Designing a minibinder for archaeal protein translation factor SUI1 homolog

Target sequence: MEICPKCGLPQQACVCEQIVKSSQKIKVTTDKKRYGKIVTVVTGFESGIDIKKISKALKNELACGGTFKENMIELQGDHRKKIKELLVKLGFDEESISE

Starting binder: GYPSYEDYYDYFYYLLRYGDPEAALAEAKSIAREVANLEFDEDDDDEDDARQFRRLTRKVEESGSVRALSENEMDNYAWFAGRFAAKLRRRRG

A model of the two together, with the target as the first chain:
């Protein structure tokens, strides 16, 4: 049985990824760009999060454009109404997500 | 330097809504056809962006009008067109 090197539990019982996601302090805001365009900015990601994977999932679910950097994701459009729900579906704790 | 992806995005955003939407659409469709012939060597967001860009292009082609796109779809169509315009320019020189 393989053991998770980070937590010492068997891999089948390992919850390290969920603990990392539950410990994040994610902030969702909007920003106005040129020509009145609105973007949704998701910040607060720390190490241990594959931000490219999160960005890809959000862009696919929202069918929108966007980019990511080390600790933030920027999505084209105003997605405040849906973004928290989608982050919860991706394993983030609702209580760790603020606006 | 030459135009950034943001410059191309602003170009398509403006023309599709306010300027010459038929010319902008023709250009975006040409870009989408070139993108369909690209191979994405790595698993990154370009493949998903290309899929969404092709989906919106097909929606416009089937209806014959950019008006088939919702406001959010038109914003994103301009974004995809601009992103790939920039990428294709770098690949072709």

Every structure here is computed, and every binding outcome is a prediction from those structures rather than a measurement.

Q: With the starting binder as the reference, is F80L a predicted gain, a loss or neutral for binding?

A: A loss. Binder F80, in helix 4, rests on target G65, and with leucine the model finds no reliable binding pose. Glycine leaves its backbone exposed, and a flat ring probably covers it better than a branched side chain.

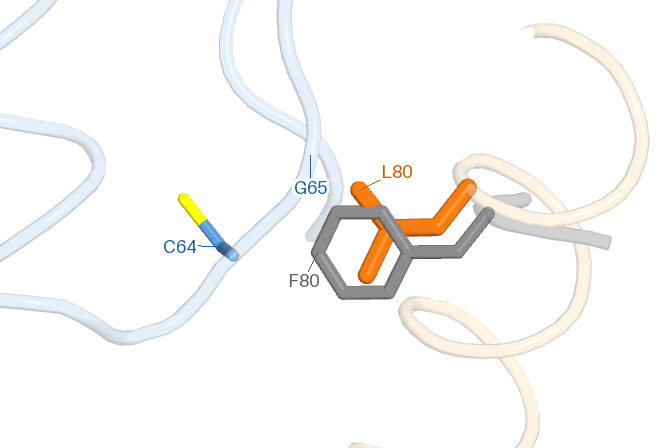
F80L near target C64 and G65, overlaid on the reference pose, with the old side chain gray, the new one orange and target residues blue. Here and below, any dashes link polar atoms that lie close in one sampled model; some don't hold up in repeat predictions, and the text doesn't count them.

Q: What is the predicted binding consequence of Y9D/N76T/W79F?

A: Essentially unaltered binding, so the reference stays. In helix 1, binder position 9 trades packing on target K37 and a hydrogen bond to target Q76 for a salt bridge with K37. In helix 4, T76 still touches target C64 but lacks asparagine's hydrogen bond to G65, while F79 keeps tryptophan's partners. Gains and losses may cancel.

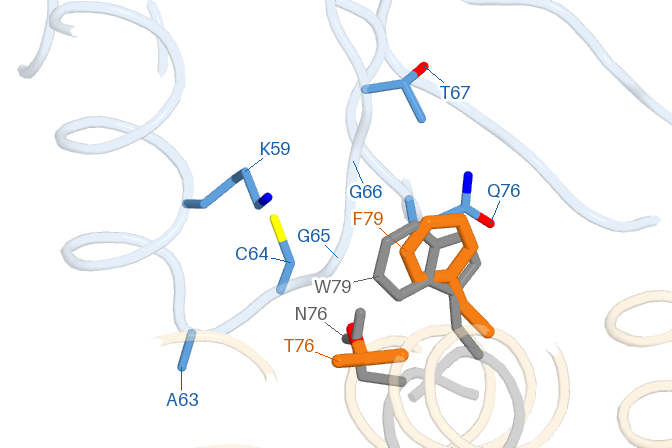
W79F and N76T near target C64, G65, G66 and Q76.

Q: Would W79Q tighten or loosen the modelled grip on the target?

A: Loosen it. Binder W79 lies across target G65, G66 and Q76, and glutamine yields no dependable pose. A flexible polar side chain seems a poor substitute for a broad ring here.

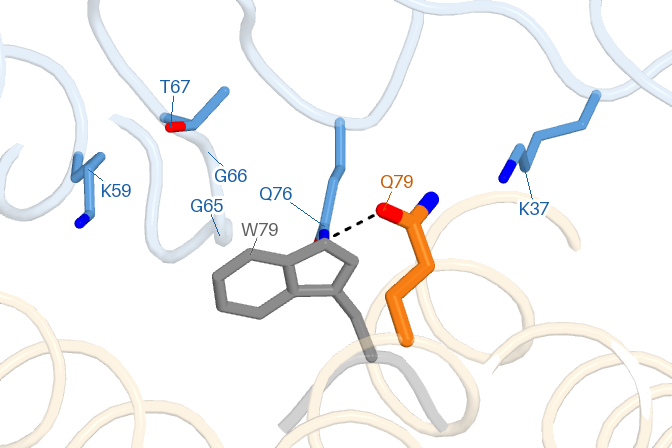
W79Q near target G65, G66 and Q76.

Q: Would D75S be predicted to mature affinity?

A: Yes, by a large margin, and it becomes the reference. Binder D75, in helix 4, only grazes target Q76 and G77, and serine only grazes K37. The new contacts arise elsewhere: binder N72 packs on target G77 and hydrogen-bonds to the D78 backbone, while binder Y18 bonds to the target Y35 backbone. Removing a charge near target D78 may let the helix settle closer.

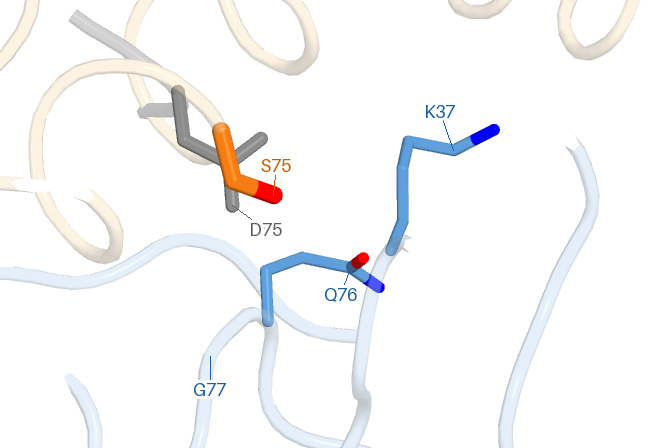
D75S near target K37, Q76 and G77.

Q: Is Y9L/Q52E/N72G a computed gain, a loss or neutral?

A: A large loss. Binder L9 hardly reaches target K37 and cannot hydrogen-bond to Q76. Binder E52, in helix 3, loosens its contact with target A63, and G72 gives up target G77 and D78. All the changed sites weaken, so none can be singled out.

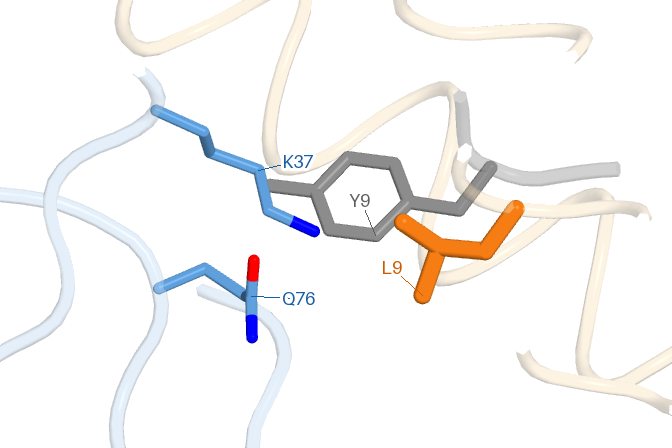
Y9L near target K37 and Q76.

Q: How is K29R/V60A/F80L expected to affect binding?

A: It greatly reduces binding, leaving no trustworthy pose. Binder K29 and V60 have no lasting target contacts, whereas F80 covers target C64 and G65. F80L is already unfavorable alone in the starting binder, making it the main suspect, though the others could disturb the fold.

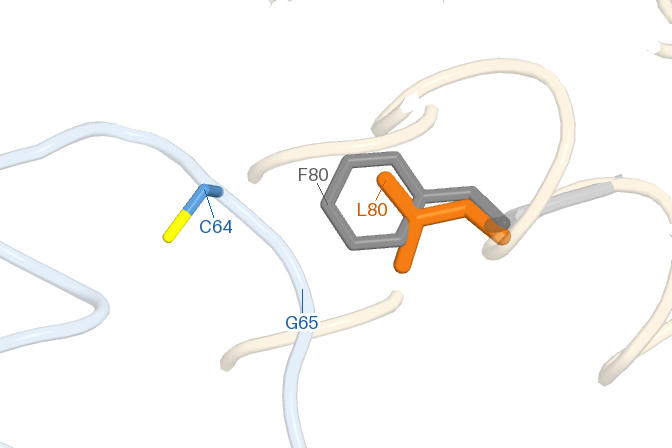
F80L near target C64 and G65.

Q: Would N72K/S75W/N76T tighten or loosen the predicted grip?

A: Loosen it sharply, with no convincing pose. This step replaces both helix 4 asparagines, which hydrogen-bond to the target backbone at D78, G65 and Q76, and puts a bulky ring where a serine sits. Crowding is plausible, but the effects cannot be separated.

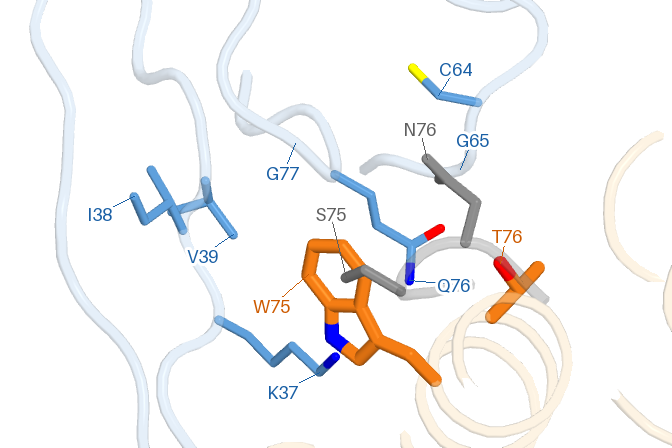
S75W and N76T near target K37, C64, G65 and Q76.

Q: Does W79F alone mature affinity in the model?

A: No, it erodes affinity. Binder F79 still packs on target G65 and Q76 but no longer on G66. Farther away, binder D10 loses its salt bridge to target R34, and binder D43 its backbone bond to K52. The smaller ring apparently covers the patch less fully in this setting.

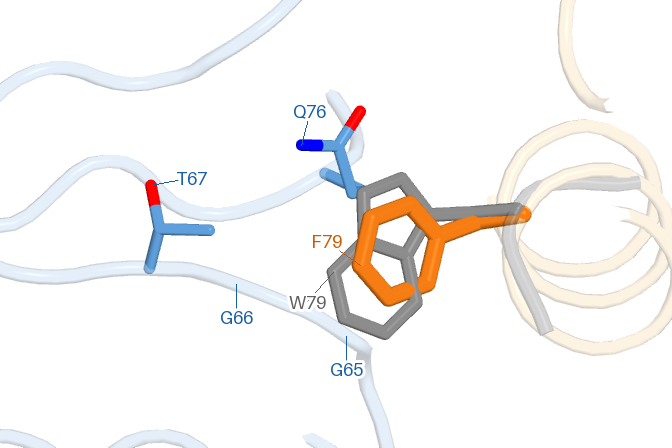
W79F near target G65, G66 and Q76.

Q: Should D10Y/N72Y/W79N be labelled a predicted gain, a loss or neutral?

A: A large loss, and the pose becomes uncertain. The binder gives up D10's salt bridges to target R34 and K37, N72's side chain beside target D78, and W79's ring over the glycines. Any of these could contribute.

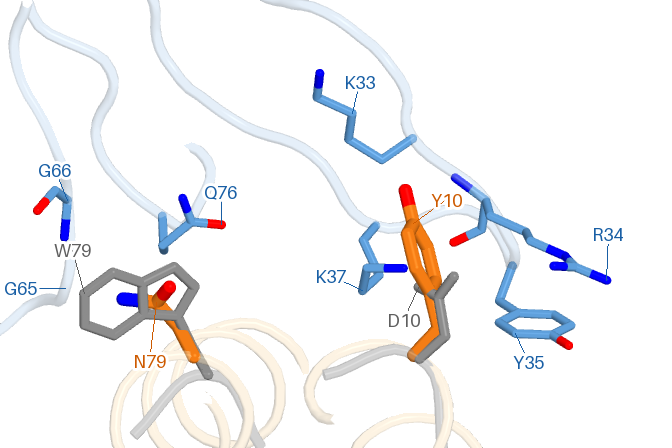
D10Y and W79N overlaid on the reference pose, near target R34, Y35, K37, G65 and G66.

Q: What does D10P do to predicted binding?

A: It reduces it greatly, and no credible pose emerges. Binder D10 packs on target Y35 besides pairing with R34 and K37. Proline removes the charge, but it also lacks the backbone hydrogen a helix relies on, so it may distort helix 1.

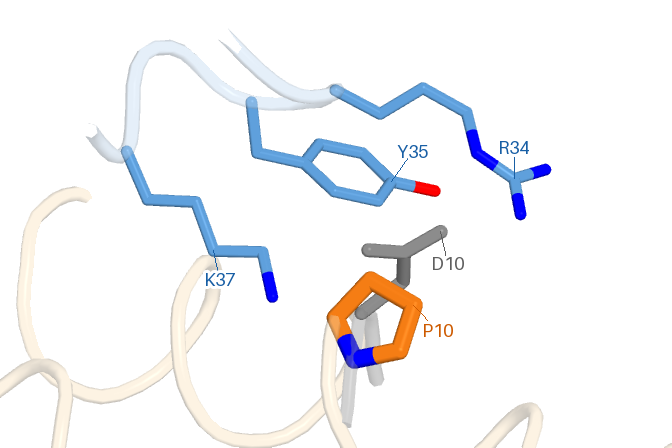
D10P near target R34, Y35 and K37.

Q: Would D49S/N76Q/W79L tighten or loosen the computed grip?

A: Loosen it greatly, with no reliable pose. The step removes binder D49's salt bridge to target K59, lengthens a side chain bonded to the target backbone, and takes away the ring at 79. Losing that ring fits earlier setbacks, but its share is unknown.

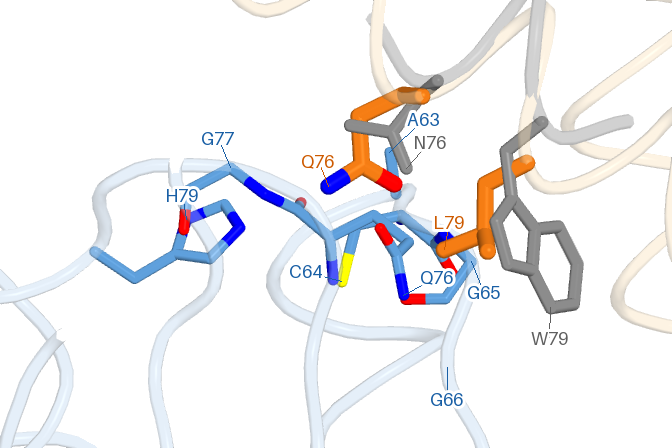
N76Q and W79L overlaid on the reference pose, near target C64, G65, G66 and Q76.

Q: Would Y13M count as affinity-maturing in the predictions?

A: No, it erodes affinity. Binder M13 packs on target Y35 and K37, just as tyrosine does. Nearby, binder R17 replaces Y18 in bonding to the target Y35 backbone, and Y18 packs on that residue instead. These contacts do not explain the decline, though a rigid ring may fit better.

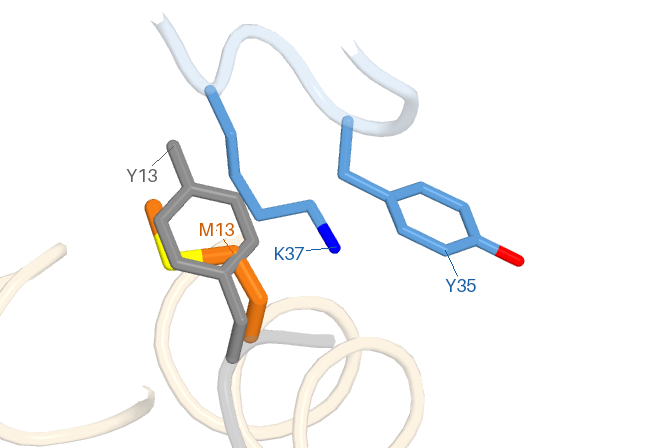
Y13M near target Y35 and K37.

Q: Is Y13H/D45S/W79L a modelled gain, a loss or neutral?

A: A large loss, without a dependable pose. The binder shrinks its ring against target Y35 and K37, drops D45's salt bridge to target K59, and again loses W79. Other substitutions at 13 and 79 hurt individually, so both are suspects.

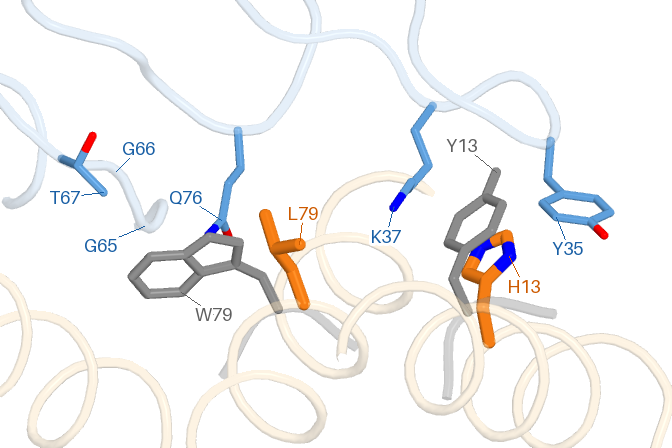
W79L and Y13H near target Y35, K37, G65, G66 and Q76.

Q: What binding consequence is expected from Y9D/D44P/N76T?

A: Enhanced binding, and all three changes enter the reference. Binder D9 forms a salt bridge with target K37. T76 keeps target C64 and the G65 backbone bond but releases Q76, to which binder S75 now hydrogen-bonds while packing on K37. Binder P44 makes no lasting contact, though proline can suit a helix's start. The gain comes despite lost bonds to target R34, Y35 and K52, and no single change can claim it.

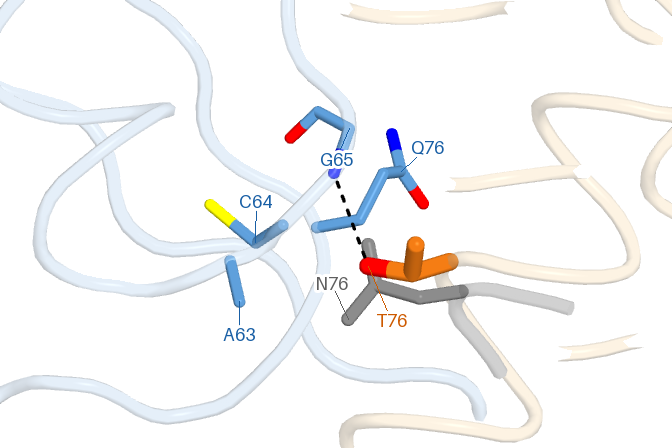
N76T near target A63, C64, G65 and Q76.

Q: Would D10Q/Y14L/T76I tighten or loosen the modelled grip?

A: Loosen it considerably. Binder Q10 loses the salt bridge to target K37 and only brushes R34 and Y35, while L14 still packs on Y35. Binder I76 touches target C64 and Q76 but has no hydroxyl for the G65 backbone, and binder S75 loses its hydrogen bond too. These polar losses may add up.

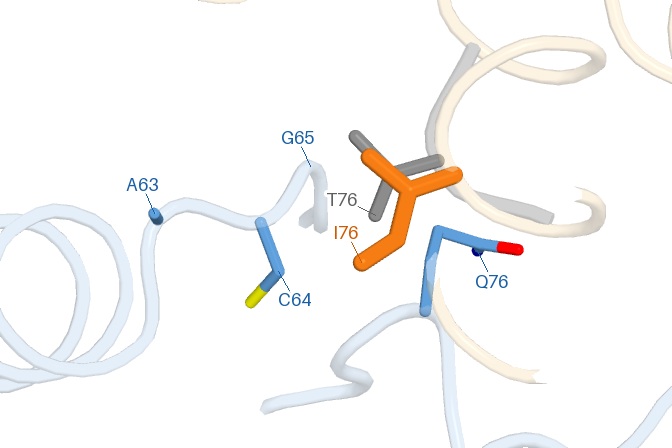
T76I near target C64, G65 and Q76.

Q: Is D10A/A26R/Q52L predicted to mature affinity?

A: Yes, and this set joins the reference. Binder L52 extends its packing from target A63 to C64, a sensible nonpolar match. A10 still packs on target R34 and Y35, so the salt bridge at this position is dispensable here. Binder Y18 regains its bond to target Y35, S75 trades its bond to target Q76 for packing, and R26 stays off the interface. The credit belongs to the combination.

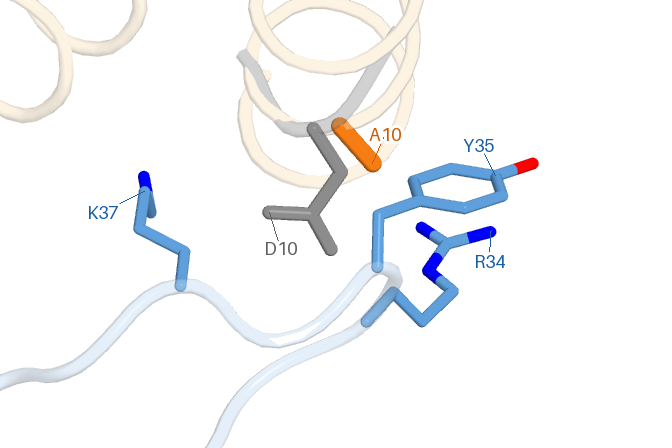
D10A near target R34, Y35 and K37.

Q: Is D48E/W79Y/R83L a predicted gain, a loss or neutral?

A: Roughly neutral, so the reference stays. Binder E48 preserves the salt bridge to target K56, and position 83 has no stable contact either way. Y79 keeps tryptophan's partners and adds a hydrogen bond to the target G66 backbone, which may offset its smaller ring.

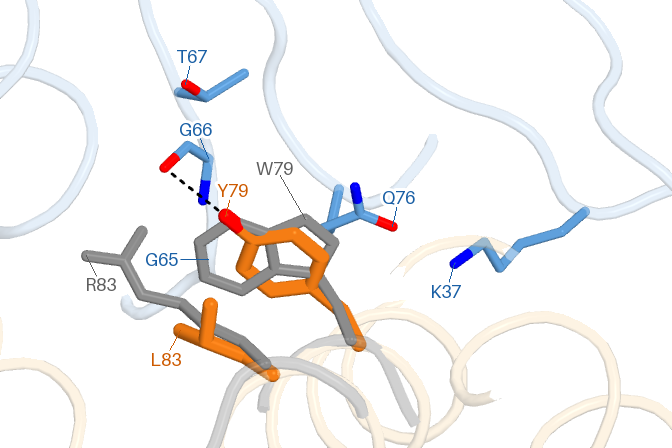
W79Y and R83L near target G65, G66 and Q76.

The best design carries Y9D/D10A/A26R/D44P/Q52L/D75S/N76T. It has a confidently modelled interface and is predicted to bind far better than the start.

Final binder: GYPSYEDYDAYFYYLLRYGDPEAALREAKSIAREVANLEFDEDPDDEDDARLFRRLTRKVEESGSVRALSENEMSTYAWFAGRFAAKLRRRRG

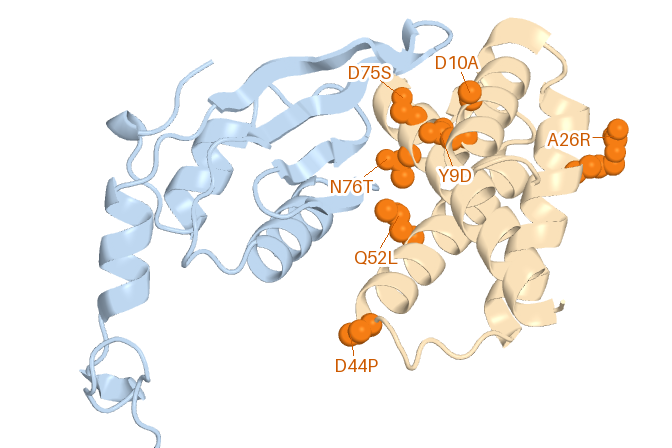
The final complex, with the target pale blue, the binder pale orange and side chains that differ from the start as orange spheres.

The predictions favor aromatic cover for target G65 and G66: phenylalanine at binder 80 and tryptophan at 79, where tyrosine is tolerated in combination. Beside them, they favor a small, uncharged serine at 75, the clearest individual gain, and side chains that bond to the target backbone, asparagine at 72 and threonine or asparagine at 76.

Around target Y35, the favored binder has tyrosines at 13, 14 and 18, with alanine or aspartate at 10. Its acidic residues 7, 9, 48 and 49 meet target R34, K37, K56 and K59 respectively, and leucine 52 covers target A63 and C64, though none of these is tested alone.

The predictions argue against proline at binder 10, methionine at 13, leucine at 80 and nonaromatic residues at 79. Less certainly, they also discourage bulk at 75 and side chains that cannot hydrogen-bond at 72 or 76.